# Substitutions in a minibinder against a Porphyromonas DUF2023 protein

The target is a DUF2023 domain-containing protein from Porphyromonas.

Target sequence: MGVLSHLTYEYHKKLRSLALYTFHSSLKGEVENWLCSRHIEYILQEVTPVKYNVFFGDGPCLDVIRHIGDDKPLAEYTPEEDFMLGIMLGYDRLEQCRRYQKRVDLSREIETH

Starting binder sequence: MSLVDILRRYRDSSKREFFIFIALALAAESEGEELTNAVFKFLSKNFGFTYDELKRLYEELKEELE

Predicted starting complex, target first:
Amino acid sequence: MGVLSHLTYEYHKKLRSLALYTFHSSLKGEVENWLCSRHIEYILQEVTPVKYNVFFGDGPCLDVIRHIGDDKPLAEYTPEEDFMLGIMLGYDRLEQCRRYQKRVDLSREIETH
Amino acid sequence: MSLVDILRRYRDSSKREFFIFIALALAAESEGEELTNAVFKFLSKNFGFTYDELKRLYEELKEELE
């Protein structure tokens, strides 16, 4: 409730272009009603039978999520996909560059084992 | 040009091209030396671009962003 309200405020104030909110499945109806009543476009992702993610925000950002795969778990995102998500969520851009390279380096190390 | 405009422009590209162009467009939009150097470094290291190729693409995107 408070997290969703805060993210929605930031989106309406143009402080963010994309929000990601994780919640218990018992809130699914409430979350959808909250976003629909405010005319906010969103993508709902079932993570487990009791855990959901919702992405909401600007259409172009949601198009990126669809391009990646809106049923793909975040843990399965490639370093490139994770980078784009971090940028859209408004995270520090230089830190996302460092995170990207670290993840690429880790992937190469695991593969060579 | 805003982040949203950049995303809209390249949304029909392949996943690989989309990532590369978004990274370069972010660098061009910022005109910040530190971010540009970080982007050029990882594109060169991981995708095999030369710095001359990256600079050429960067300048083309910068002109388009106006």

All structures and outcomes described here come from computation rather than measurement.

## 1. V4Y/L26W

Binder V4, in helix 1, rests against target D58 and P60, while binder L26, in helix 2, contacts target F83 and I87. Against the starting design, this variant is predicted to bind far more weakly.

No reliable bound structure emerges. The aromatic rings may be too bulky for these sites, though either substitution could be responsible. The starting design remains the baseline.

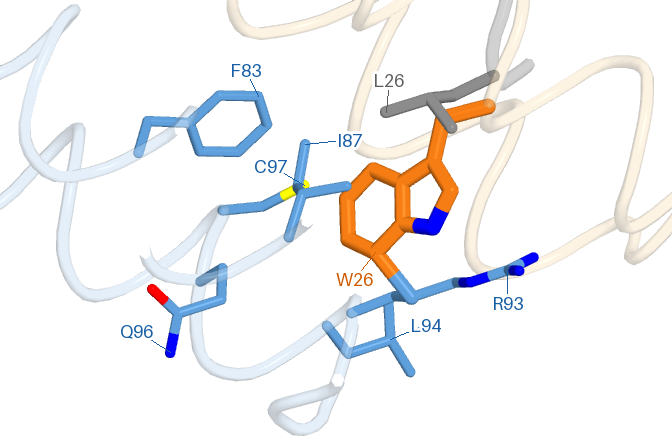
L26W, with the old side chain in gray, the new one in orange, and target residues including F83, I87 and R93 in blue. Throughout, dashed lines are the polar contacts of just the one model drawn; the discussion ignores those that don't recur across predictions.

## 2. E34S

Binder E34, in helix 3, lies against target L94. The E34S change greatly hurts predicted binding.

The binder cannot be placed with confidence, so there are no new contacts to inspect. Serine may be too short to cover target L94, and it removes a negative charge near target R98. E34 stays.

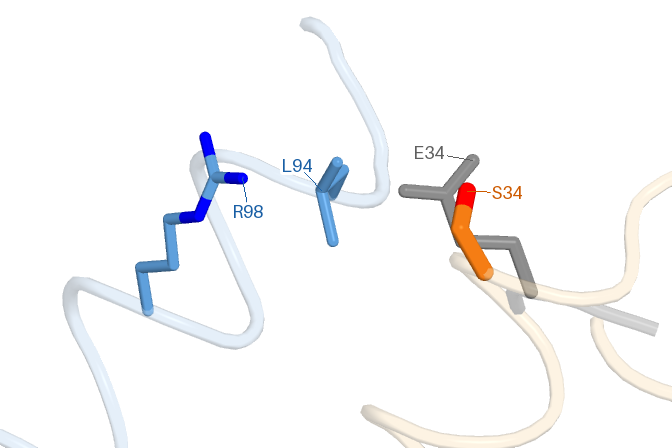
E34S beside target L94 and R98.

## 3. F42I

Binder F42, in helix 3, touches target F83, C97 and Y100. Once F42I is introduced, the design becomes a tighter binder in the prediction.

I42 keeps target C97 and Y100 but gives up F83. Elsewhere, binder E34 gains a salt bridge with target R98, although binder K45 nears the like-charged target R108. A smaller hydrophobic side chain may let helix 3 settle better. F42I enters the baseline.

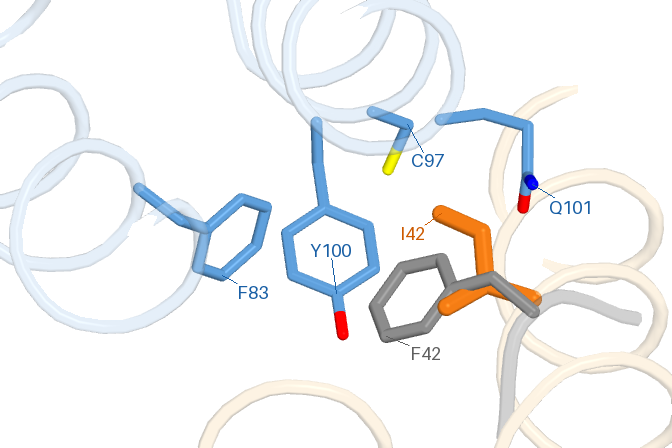
F42I with target F83, C97, Y100 and Q101.

## 4. L3Q/R11K

Binder L3, in helix 1, sits against target I87, and binder R11, in a loop, only grazes target D63. Compared with the baseline, the variant is expected to bind much more weakly.

Q3 merely brushes target I87 and R93, K11 has only marginal contact with target D63 and H67, and binder I22 loses target M84. Placing a polar amide at a hydrophobic contact seems the likelier cause, but it is not isolated here. Neither substitution is kept.

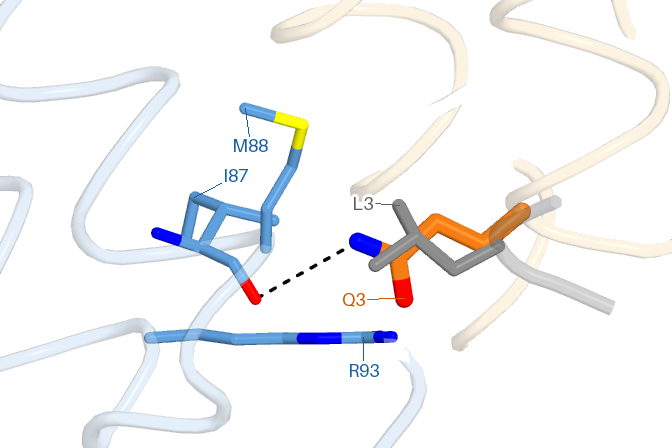
L3Q near target I87, M88 and R93.

## 5. L35A/I42S

In helix 3, binder L35 leans on target R93, and binder I42 on target C97 and Y100. The paired change severely hurts modelled binding.

The prediction gives no dependable arrangement of the complex. Both substitutions strip nonpolar surface from the same helix, which probably undermines its grip, though their effects cannot be separated. The baseline stands.

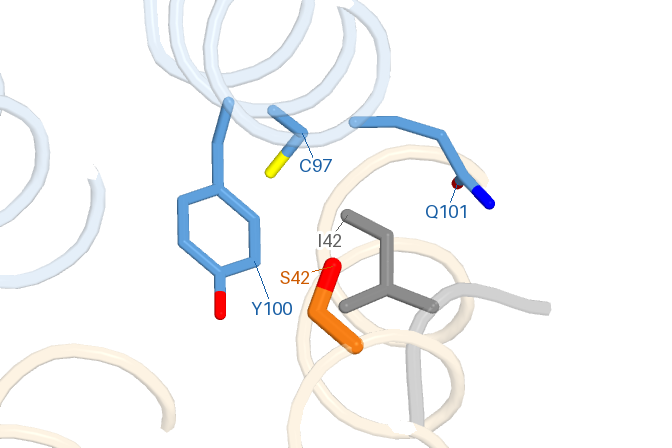
I42S with target C97, Y100 and Q101.

## 6. L26D/K45E

Binder L26 now contacts target F83, I87 and R93. Binder K45, in helix 3, touches target Q101, forms a salt bridge with D105 and lies near R108. With both substitutions, the design becomes a far weaker predicted binder.

Its position on the target is uncertain. Aspartate would bring charge to a largely hydrophobic patch, and glutamate would face the acidic target D105, so either could be costly. Both are dropped.

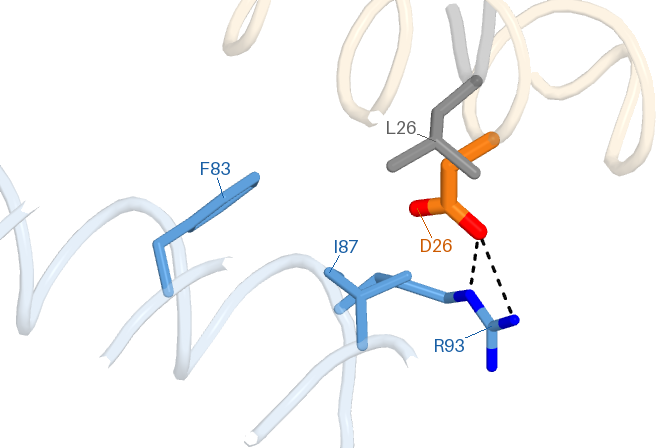
L26D beside target F83, I87 and R93.

## 7. N46D

Binder N46, in helix 3, hydrogen-bonds to target Q101 and R108. Relative to the baseline, the variant is computed to bind more weakly.

D46 forms a salt bridge with target R108, but loses the bond to Q101 and sits near the negative D105. A neutral amide seems better suited to this patch of mixed charge. N46 is retained.

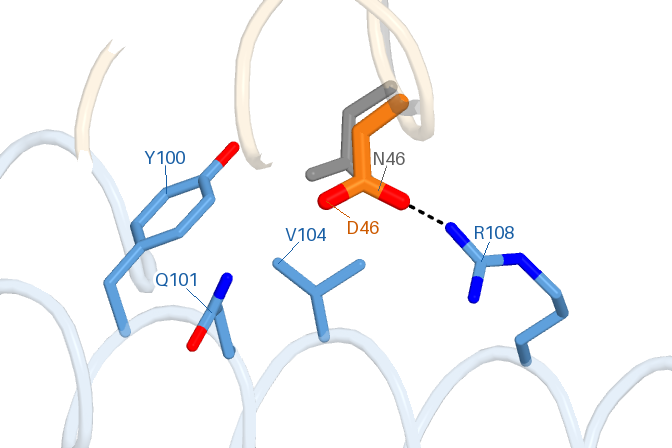
N46D among target Y100, Q101, V104 and R108.

## 8. F18L

Binder F18, in helix 2, presses against target V64 and M84. The F18L change helps predicted binding by a wide margin.

L18 keeps the same partners, and the gains appear nearby: binder L3 reaches target M88, binder L7 meets target V64, and binder K15 meets target I68. Leucine plausibly supplies the hydrophobic contact while letting helices 1 and 2 fit more closely than the ring allows. F18L is carried forward.

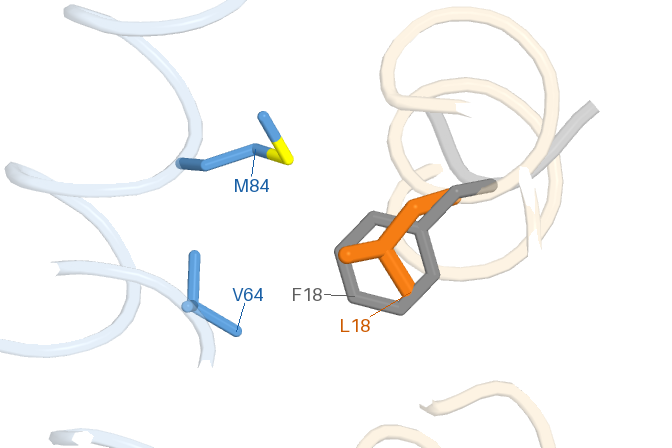
F18L with target V64 and M84.

## 9. L35V

Binder L35 lies against target R93 and L94 in this baseline. Once L35V is introduced, the design becomes a weaker binder in the model.

V35 touches only target L94. Binder I22 gains target I87, while binder L26 loses target F83. Valine is still hydrophobic but probably lacks the reach to cover the aliphatic stem of target R93. Leucine stays.

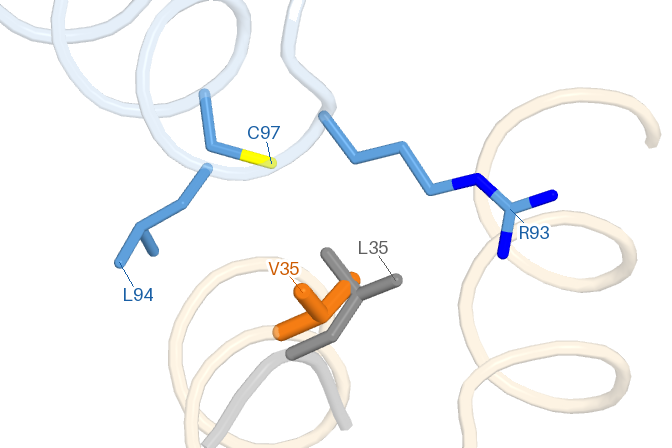
L35V next to target R93, L94 and C97.

## 10. L3A

Binder L3 now nestles against target I87 and M88. Set beside the baseline, the variant is predicted to bind far more weakly.

A3 scarcely reaches target I87. Binder V4 loses target D58 and P60, and binder L7 also loses P60, although binder K15 gains a hydrogen bond to the backbone of target I68. Leucine appears to help seat helix 1, which also fits the L3Q/R11K result. L3A is discarded.

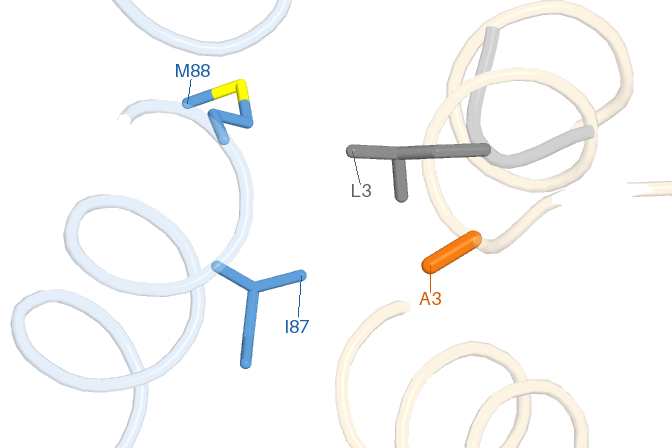
L3A with target I87 and M88.

## 11. L18V/N46H

Binder L18 contacts target V64 and M84. Binder N46 hydrogen-bonds to target Q101 and R108 and also rests on the latter. The combined change sharply hurts computed binding.

V18 retains only target M84, and H46 trades the hydrogen bonds for contact with target V104. Valine may be too short, and histidine may be unable to reproduce the amide's geometry. Their separate costs are unknown, and neither is adopted.

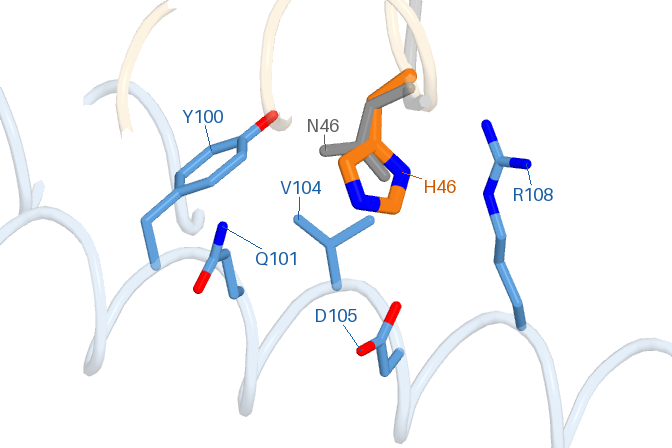
N46H with target residues including Q101, V104 and R108.

## 12. I42L

Binder I42 sits on target C97 and Y100. With I42L in place, the design is predicted to be neither a tighter nor a weaker binder.

L42 touches the same residues, suggesting that the site accepts an aliphatic side chain of this size wherever it branches. The baseline keeps I42.

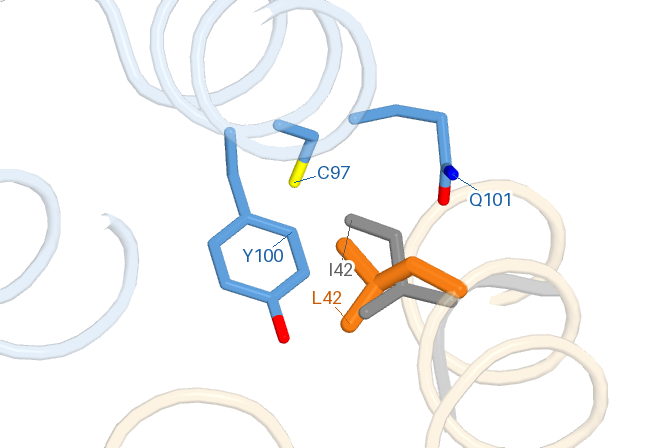
I42L beside target C97, Y100 and Q101.

## 13. L26F/L35D

Binder L26 touches target F83, I87 and R93, and binder L35 touches target R93 and L94. Versus the baseline, the variant is modelled as binding much more weakly.

F26 loses target F83, and D35 exchanges its nonpolar contacts for a salt bridge with target R93. Binder I22 and I42 gain target I87 and F83, respectively, but binder L3, K15 and L18 lose target I87, I68 and M84. Added bulk, added charge or both may shift the binder across the surface. The baseline is unchanged.

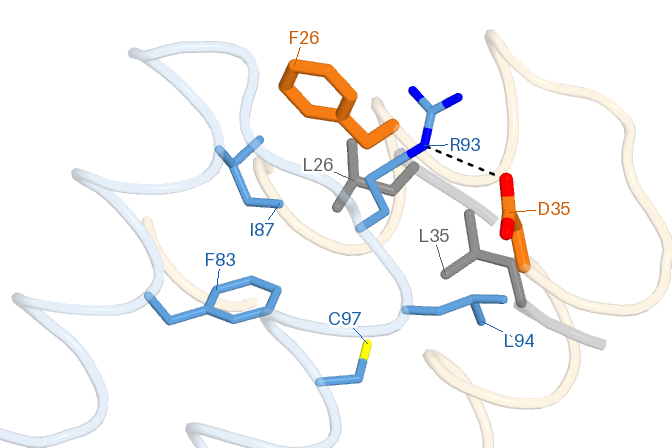
L26F/L35D with target F83, I87, R93, L94 and C97.

## 14. K15I/L26A

Binder K15, in helix 2, contacts target H67, I68 and E81, forming a salt bridge with E81 but lying near the positive K72. Binder L26 still meets target F83, I87 and R93. The K15I/L26A change helps predicted binding.

I15 lies against target H67, I68 and M84, shedding both the salt bridge and the like-charge pairing. A26 touches target R93 and hydrogen-bonds to it through the backbone. Binder S30 also bonds to that arginine, and binder I22 gains target I87. Meanwhile, binder L3 loses target I87 and M88, and binder L18 loses target M84.

Isoleucine may suit its largely nonpolar neighbours, and alanine may make room for target R93, but neither can be credited alone. Both join the baseline.

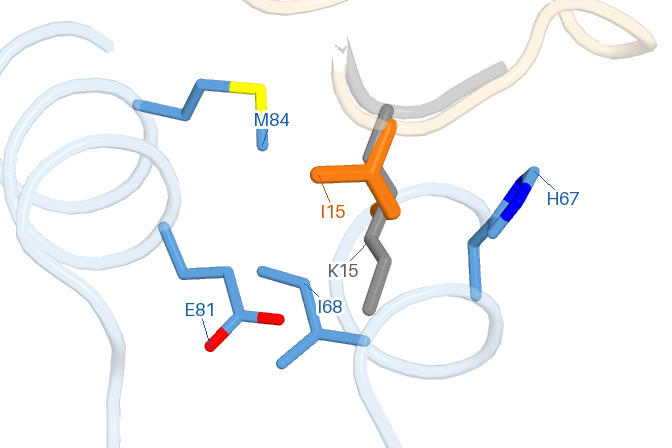
K15I among target H67, I68, E81 and M84.

## 15. V4L

Binder V4 rests on target D58 and P60. Once V4L is introduced, the design's expected affinity stays about the same.

L4 keeps only target D58. Binder L3 and I42 regain target I87 and C97, respectively, while binder S30 loses its hydrogen bond to target R93. These shifts may roughly cancel. V4 remains.

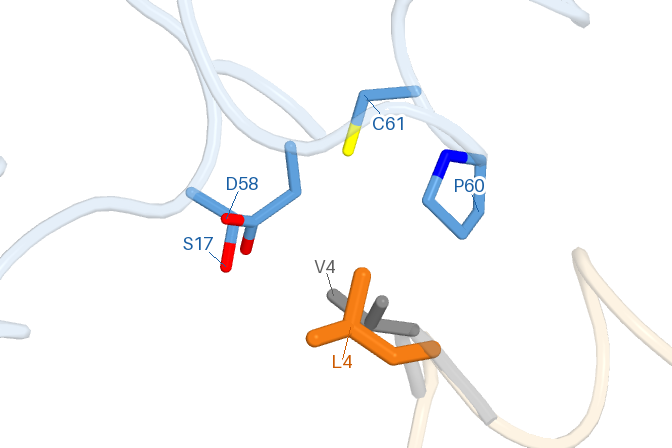
V4L near target S17, D58, P60 and C61.

## 16. E29W

Binder E29, in helix 2, forms a salt bridge with target R93. Against the baseline, the variant is predicted to bind more weakly.

W29 lies against target R93, but the salt bridge disappears along with the hydrogen bonds from binder A26 and S30. Binder L3 gains target M88 and binder I42 gains target C97, apparently too little to replace the polar network around the arginine. E29 is kept.

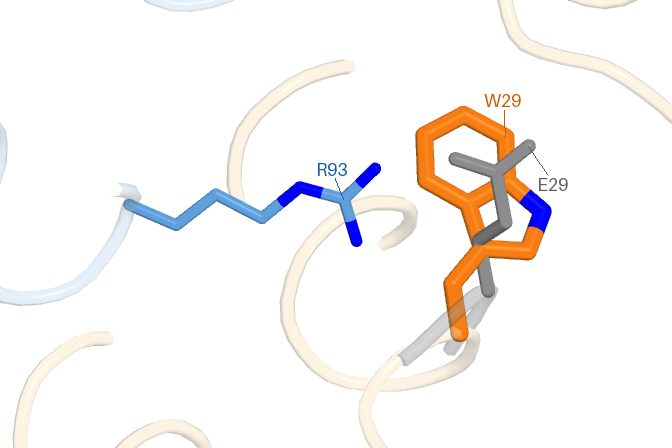
E29W beside target R93.

## The final design

The best design is variant 14, which carries K15I/F18L/L26A/F42I. It is predicted to bind far more tightly than the starting design, and its interface is modelled with confidence.

Final binder sequence: MSLVDILRRYRDSSIRELFIFIALAAAAESEGEELTNAVFKILSKNFGFTYDELKRLYEELKEELE

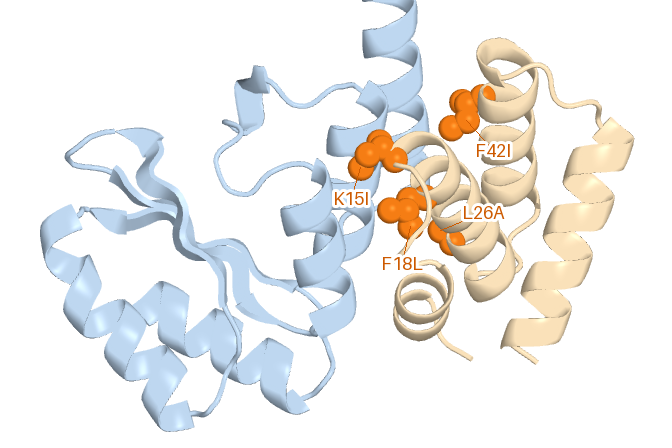
The final complex, with the target in pale blue, the binder in pale orange and the side chains that differ from the start as orange spheres.

## What this target wants from a binder

The predictions favor a hydrophobic face with carefully sized side chains. Binder V4 and L7 cover the region around target P60, while binder I15, L18, F19 and I22 span target H67, I68, F83, M84 and I87. Leucine is preferred to phenylalanine at binder position 18 and to valine at 35, and either isoleucine or leucine serves at 42, against target Y100. Leucine also looks safest at binder position 3, although its contacts fade in the final model.

Around this face, the predictions favor specific polar partners: binder E29, S30 and the backbone of a small A26 for target R93, binder E34 for target R98, binder K45 for target D105, and a neutral binder N46 for target Q101 and R108.

They argue against alanine at binder position 3, tryptophan at 29, serine at 34 and aspartate at 46. Aromatic or acidic residues at 26 also look risky, although, like the alanine there, they appear only in paired substitutions. Overall, predicted binding seems to depend more on the fit of the whole face than on extra bulk or an added salt bridge.